Client: The target is peptidase E from Clostridium, and the binder is a 64-residue minibinder.
Target sequence: MKLFLMGKQSADKDNPLNKALISEIKKGKGRIAYIPSSSEKSIEYYKDISDFYRELGYGEILFFDLGAQYNPGLITKLLNSDVIYLSGENTYKFLLLLRKRKLTEALKEFAKRNGIIVGVGGGSILLTQDISLSSLIYDNSYEALQTRGFGLTKFEVLPHWQENKVLLPKLIDYSINTEKNIYAFNDGYGVSMIGDRVEFYGDIINIKNGSVSVYKGNYKVF
Starting binder: DLIYVITLTEEEYEKAYEKGITLDAVVDRALSSGHHHHQHIDLDGVDLDVEVEVPTARRRRRDV

Predicted complex (target, then binder):
Amino acid sequence: MKLFLMGKQSADKDNPLNKALISEIKKGKGRIAYIPSSSEKSIEYYKDISDFYRELGYGEILFFDLGAQYNPGLITKLLNSDVIYLSGENTYKFLLLLRKRKLTEALKEFAKRNGIIVGVGGGSILLTQDISLSSLIYDNSYEALQTRGFGLTKFEVLPHWQENKVLLPKLIDYSINTEKNIYAFNDGYGVSMIGDRVEFYGDIINIKNGSVSVYKGNYKVF
Amino acid sequence: DLIYVITLTEEEYEKAYEKGITLDAVVDRALSSGHHHHQHIDLDGVDLDVEVEVPTARRRRRDV
């Protein structure tokens, strides 16, 4: 599997996480598919991401709407993409939309066949075993009764750490009560998972069984 | 390019939290002391035990 879990993607090509992502993608060929949790609220970020990938020589950027502009005729294009980009904030809304469109298993199979998935914000949480950690950040007004994520990682994530540092006591309690291993990270940074190898980019806060470890610096090997 | 890992147990974090000491302040003090193993640091009259290590990163391949 080739997973990249981030808060937001940096525009800086020299950013270490961006360098790692670029090394996995093939230049000037294929497709990036962009799936937002809210198409209307994501237009500005979509343009920024489109510009980033076009500058790398990617010829096609597919906008795949889960809402009012959903087109099932695009599913084959989506699943034959080089990169699937999951971008959203409310992880409950995102999961419910993907379930409504019956796309969760297809995206998991895409990852298992070494398709590259980039998860941003709530899209990063989707890749984990259980999205219930997102209730610390997002309103669960969407009444998601089952919080099982894609289950592609053995760890949980908390994006946007620079805005969520006050949640640390609750993260500690969560890590004890669920026995989950949590990685928290700032925007522009995050973690990669290539096969079984996890790499940290930027400062990563690891919360596990009540202990808090802070990884300072660019950690290239875990 | 040095990587530091600063670790607090739940007990040490609780001591800091009860006195309003942030994780960032603990990390900054631990890095200022220049140790690369178990440290006793003092922040605002609170003694904290932290682990500080510089992990030996596996040598990455030298492919060009």
All structures and binding effects here are computed, not measured. The first variant combines L2→E, T7→S and L8→K, all on the binder's first strand. Is it harmful or helpful to the complex with the target?

Consultant: Harmful, by a large predicted margin. In the starting design, L2 sits near target K216, T7 hydrogen-bonds to target S213, and L8's backbone pairs with that of target V212. With the edits, the model no longer places any of the three reliably. Two greasy leucines become charged, which probably suits this strand poorly, but the edits can't be separated. The starting design remains the working design.

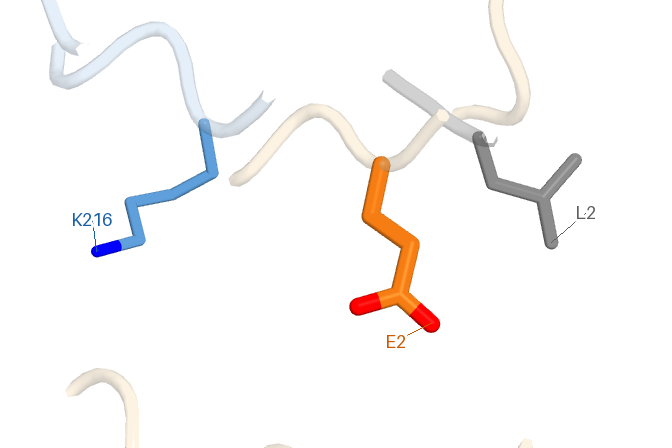
L2→E beside target K216, with the old side chain grey, the new one orange and the target blue, laid onto the earlier design's pose. The close-ups each come from a single predicted structure, whose polar contacts are dashed; the text goes by what most predictions agree on, which may be fewer bonds.

Client: Next is P55→I alone, on the third strand. Tighter or looser binding?

Consultant: Tighter, plainly so in the prediction. P55 packs against target Y219, while I55 has no lasting contact with the target, so the contacts don't explain the gain. One possible reason is that isoleucine suits a strand better than proline does. I55 joins the working design.

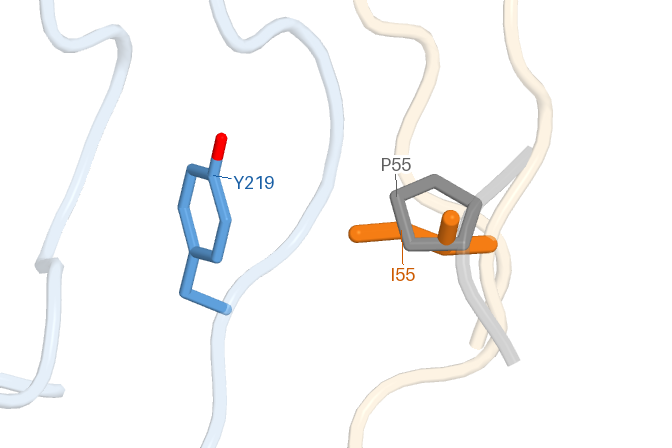
P55→I, with target Y219.

Client: V5→T swaps a greasy side chain for a more polar one of similar size, mid-strand. Is binding impaired?

Consultant: Yes, impaired, according to the model. V5 lies against the ring of target Y215. T5 still touches it, and the binder's I55 now reaches it too, so contact isn't what is missing. Threonine's extra polarity is probably less welcome against that aromatic ring. The working design keeps V5.

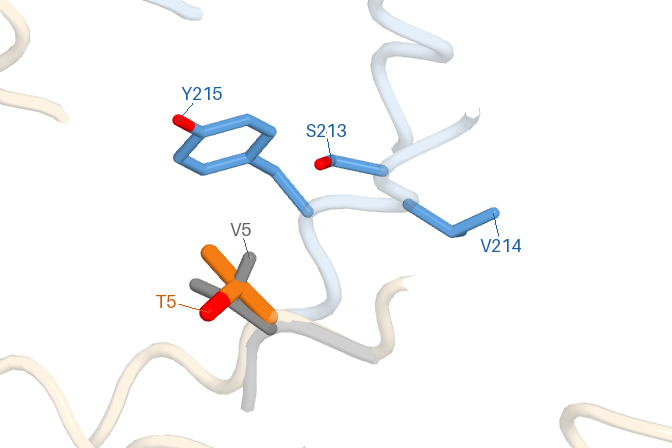
V5→T, with target S213, V214 and Y215.

Client: On the first helix, Y13→R. Is complex formation favoured or disfavoured?

Consultant: Disfavoured, with a large predicted loss. Y13 packs on target L168, P169 and I172, a greasy patch. R13 still touches L168 and I172 but loses P169. An aromatic ring likely suits that patch better than a charged, flexible chain. Y13 stays.

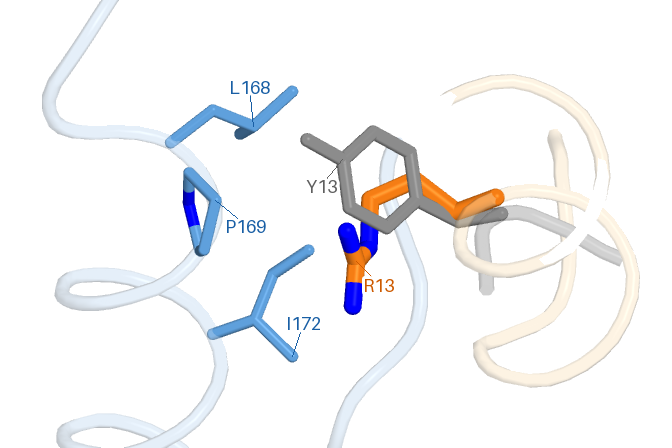
Y13→R, with target L168, P169 and I172.

Client: L8→A trims a strand residue to a small stub. Harmful or helpful?

Consultant: Harmful, and the predicted drop is large. The backbone hydrogen bond to target V212 survives, so the listed contacts don't account for the loss. What changes is the side chain, and the likely cost is leucine's greasy bulk. L8 stays.

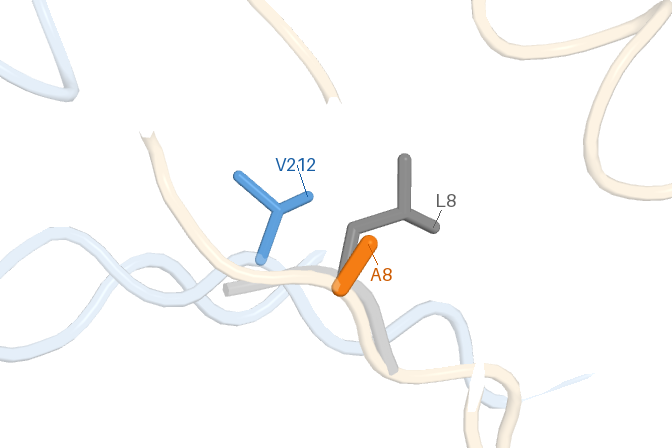
L8→A, with target V212.

Client: R61→K keeps the positive charge, in the loop near the binder's end. Tighter or looser?

Consultant: Neither, really; the prediction barely moves. Neither R61 nor K61 holds a steady contact with the target, and the charge is the same. The working design keeps R61.

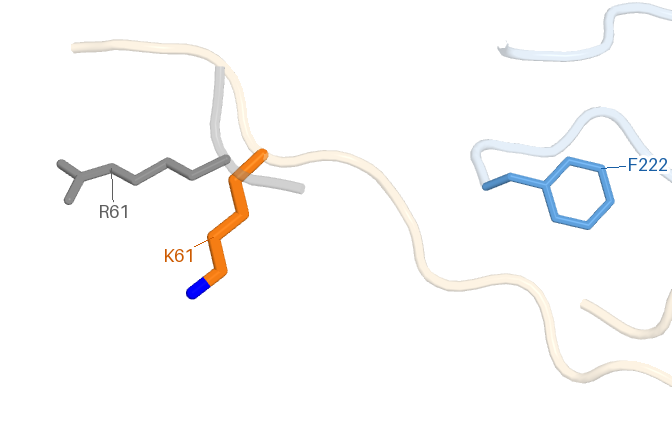
R61→K, with target F222.

Client: Now three together: I6→V on the first strand, E14→F on the first helix and L31→I on the second helix. Is binding impaired?

Consultant: Not at all; it's predicted to be enhanced. V6 keeps the backbone hydrogen bond to target V214, and I31 still packs on target K216. The visible change is at position 14: E14 has no steady contact, whereas F14 packs on target P169 and I172. A greasy ring plausibly suits that patch, though the edits aren't tested apart. All three enter the working design.

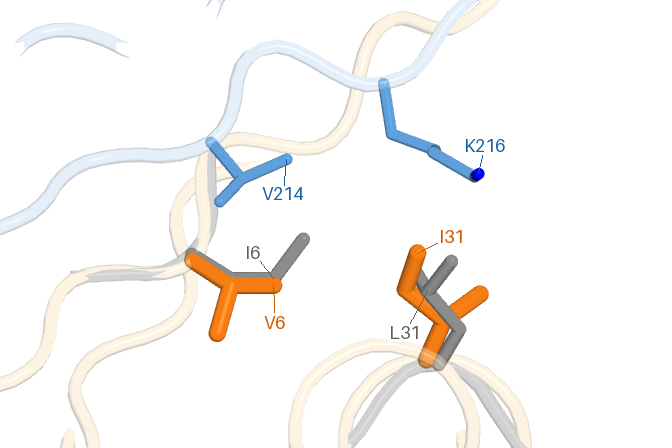
I6→V and L31→I, with target V214 and K216.

Client: The next variant has V5→I on the strand, E10→W on the first helix, and D28→S and I31→P on the second. Is the complex favoured or disfavoured?

Consultant: Disfavoured in the prediction. I5 still packs on target Y215. E10 touches target I172 and G210, shares a backbone hydrogen bond with G210, and sits close to the like-charged target D173. W10 escapes that clash and reaches target I176, but loses I172 and the backbone bond. D28 has only a faint contact with target K216, and S28 has no steady one. P31 loses its packing on K216. Proline generally fits helices badly, so it may contribute, but no single edit can be blamed. None is kept.

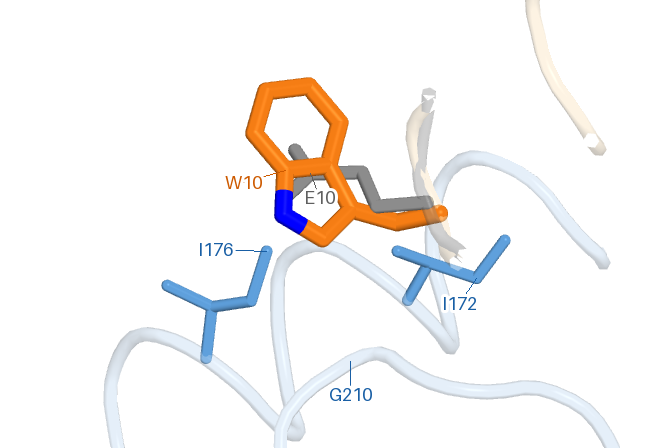
E10→W, with target I172, I176 and G210.

Client: T9→V, in the loop between the first strand and helix. Harmful or helpful?

Consultant: Neither; roughly neutral by prediction. T9 and V9 both only graze target G210 and S211. The two side chains are similar in size, and the change in polarity seems to matter little at so light a contact. T9 stays.

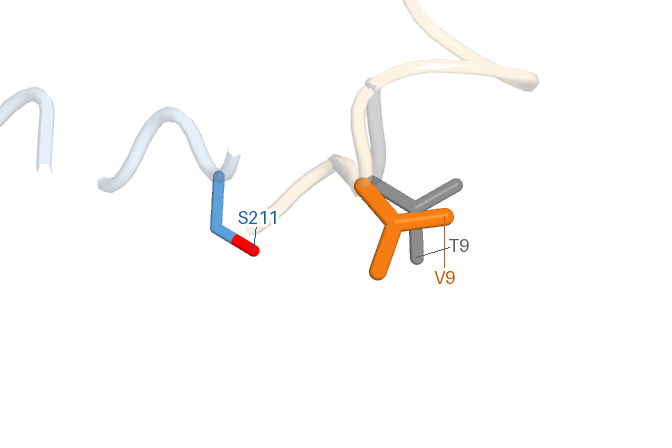
T9→V, with target S211.

Client: I3→P, V5→Q and L8→F fall on the first strand, and R60→M in the end loop. Tighter or looser?

Consultant: Looser, by a wide predicted margin. Before the edits, I3 packs on target K220, V5 on target Y215, and L8 bonds through its backbone to target V212; R60 has no steady contact. Afterwards, none of the four has a dependable position. Proline tends to disturb strands, which may be part of it, but the edits are confounded. The working design is unchanged.

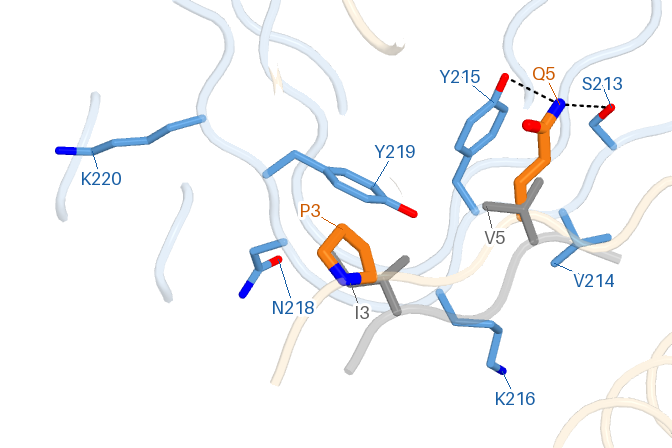
I3→P and V5→Q, with target residues S213 to K216 and N218 to K220.

Client: Y4→W and V5→I on the first strand, E10→R on the first helix, I55→V on the third strand. Is binding impaired?

Consultant: No, it's predicted to be enhanced. W4 keeps the backbone hydrogen bond to target K216, I5 still packs on target Y215, and position 55 has no steady contact either way. The clear change is at position 10. E10 sits near target D173, and both are negative; R10 is positive and forms a salt bridge with it, while keeping its packing on target I172 and G210 and the backbone bond to G210. Swapping repulsion for attraction is a likely contributor, though the four edits came together. All four are carried forward.

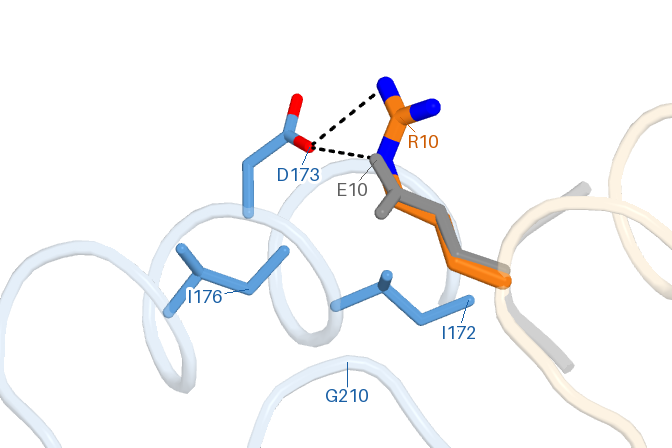
E10→R, with target I172, D173, I176 and G210.

Client: I5→V and L8→F on the strand, Y17→H on the first helix, R60→H in the end loop. Favoured or disfavoured?

Consultant: Disfavoured, the model suggests. V5 still packs on target Y215, F8 keeps its backbone bond to target V212, and H17 still packs on target P169. R60 packs on target E199 despite the like-charged target R197 nearby, while H60 only brushes E199. The binder's T7 also loses its packing on target S213. The weaker charge pairing at E199 may matter, but the group hides each edit's share. None is kept.

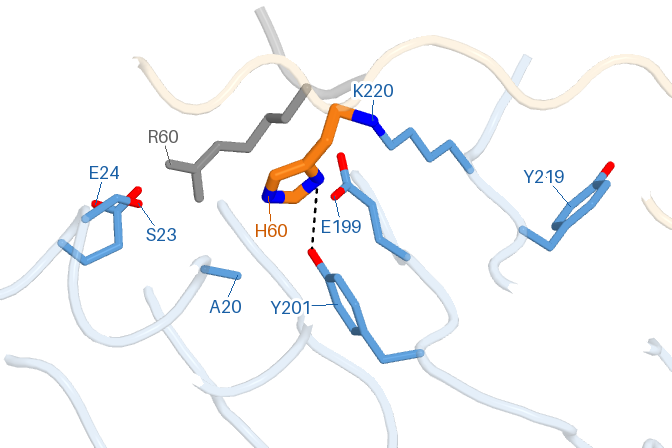
R60→H, with nearby target residues including E199, Y201, Y219 and K220.

Client: I3→V at the start of the strand, with R59→G and R61→K in the end loop. Harmful or helpful?

Consultant: Neither; the predicted effect is about nil. I3 lightly touches target K216 and Y219, while V3 packs on target Y215 and Y219. R59 grazes target V221, G59 grazes Y219, and position 61 has no steady contact. These are small exchanges at the edge of the interface, which probably explains the flat result. The working design stands.

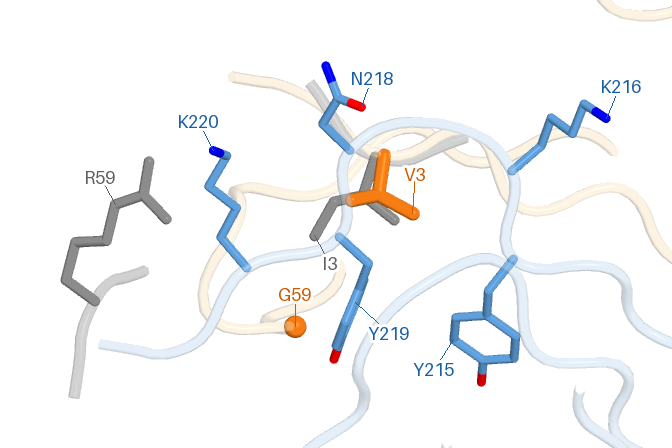
I3→V and R59→G, with target Y215, K216, N218, Y219 and K220.

Client: R61→K again, alone, on the current working design. Tighter or looser?

Consultant: Neither, really; it's predicted to hold level. This time K61 gains a backbone hydrogen bond to target R197 and packs on target E199, and the binder's R60 gains a backbone hydrogen bond to target K220. The contacts don't explain why these additions bring no predicted benefit. R61 stays.

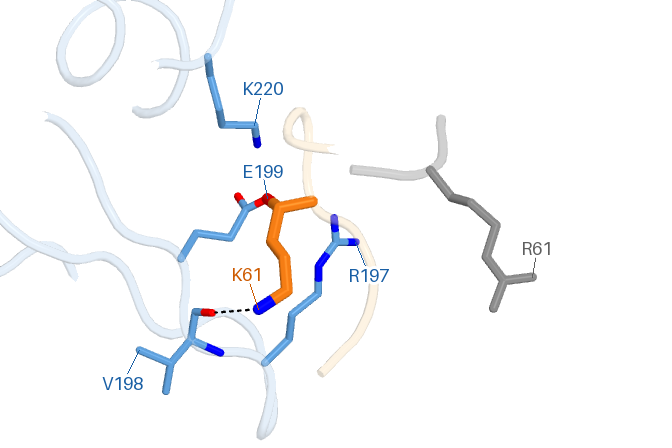
R61→K, with target R197, V198, E199 and K220, and the old binder laid onto the new pose.

Client: The second helix now: L23→F, D24→A and V27→F. Is binding impaired?

Consultant: Yes, badly, in the prediction. L23 packs on target L168, V212 and V214; D24 forms a salt bridge with target K165; V27 packs on target V214 and K216. After the edits, the model can't settle any of the three. Alanine has no charge to offer K165, and the phenylalanines may be too bulky, but the edits can't be told apart. The original trio stays.

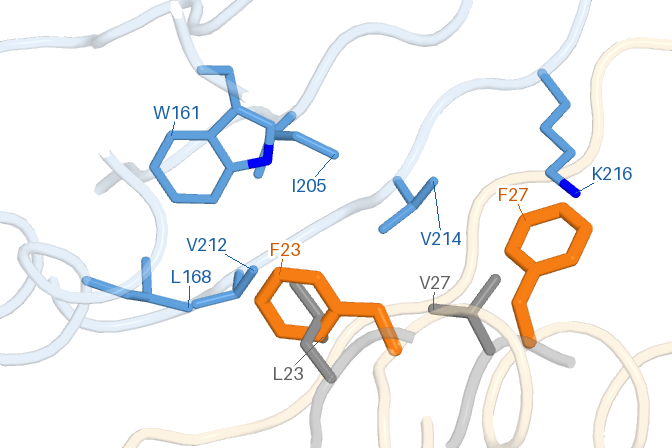
L23→F and V27→F, with target W161, L168, I205, V212, V214 and K216.

Client: I5→V on the strand, Y13→H on the first helix, R60→F and D63→W in the end loop. Favoured or disfavoured?

Consultant: Disfavoured, with a large predicted loss. V5 keeps target Y215, but H13 loses target P169. F60 trades target E199 for F200 and Y215, and W63 finds no steady contact. Elsewhere, the binder's R61 reaches E199 and V64 reaches F200, yet R10 loses its salt bridge with target D173 and F14 loses target I172. The new loop contacts apparently don't repay the losses on the helix, whichever edit causes them. The working design is unchanged.

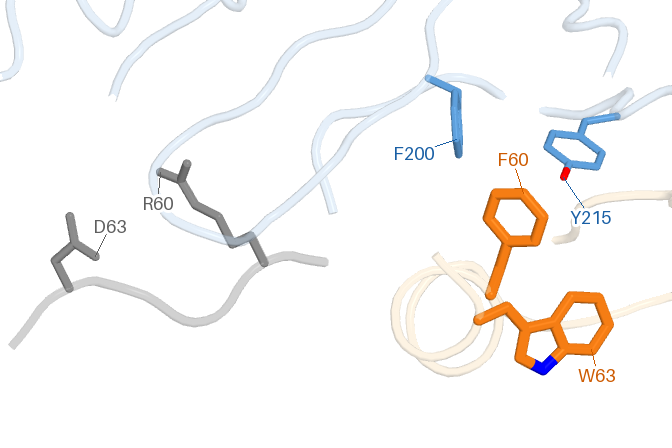
R60→F and D63→W, with target F200 and Y215, and the old binder laid onto the new pose.

Client: Finally I3→V alone. Harmful or helpful?

Consultant: Neither; roughly neutral again. V3 packs on target Y215 and Y219 where I3 only lightly touches K216 and Y219. Both side chains are greasy and branched, so they are probably interchangeable here. I3 stays.

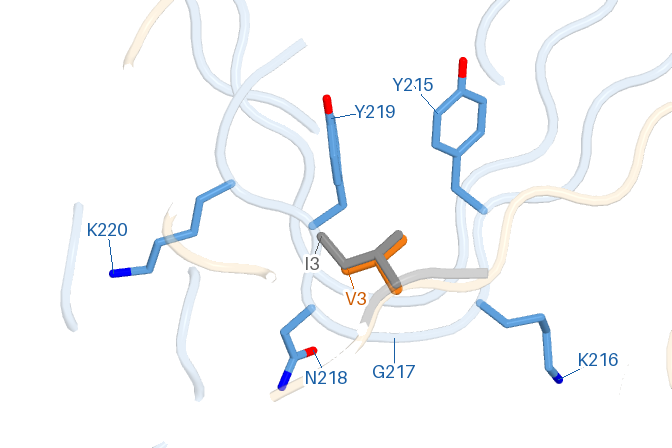
I3→V, with target residues Y215 to K220.

Client: So which design comes out best?

Consultant: The one that took in W4, I5, R10 and V55, on top of V6, F14 and I31. It is predicted to bind far better than the start.
Final binder: DLIWIVTLTREEYFKAYEKGITLDAVVDRAISSGHHHHQHIDLDGVDLDVEVEVVTARRRRRDV

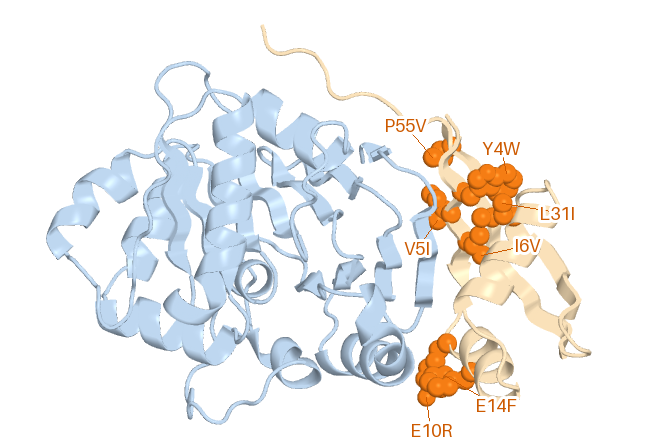
The whole final complex, target pale blue and binder pale orange, with side chains that differ from the start as orange spheres.

Client: What does this target want from a binder?

Consultant: The predictions favour a first strand that pairs with target residues 212 to 216. Position 5 should be greasy and branched: valine and isoleucine both appear in improved designs, and threonine alone does worse. Position 8 should stay leucine, since alanine costs a lot, and lysine and phenylalanine appear only in losing groups. Position 3 accepts isoleucine or valine.

On the first helix, keep Y13 against L168, P169 and I172; arginine there is clearly unfavourable. F14 and Y17 face the same patch, with F14's benefit likely but not isolated. Arginine at 10 suits D173, with the same caveat.

On the second helix, L23, D24 and V27 are best left alone, though only a joint change tests them. Position 31 takes leucine or isoleucine; proline is a risk.

On the third strand, avoid proline at 55. In the end loop, position 61 tolerates arginine or lysine, while replacements for R60 appear only in losing groups, so its own importance remains open.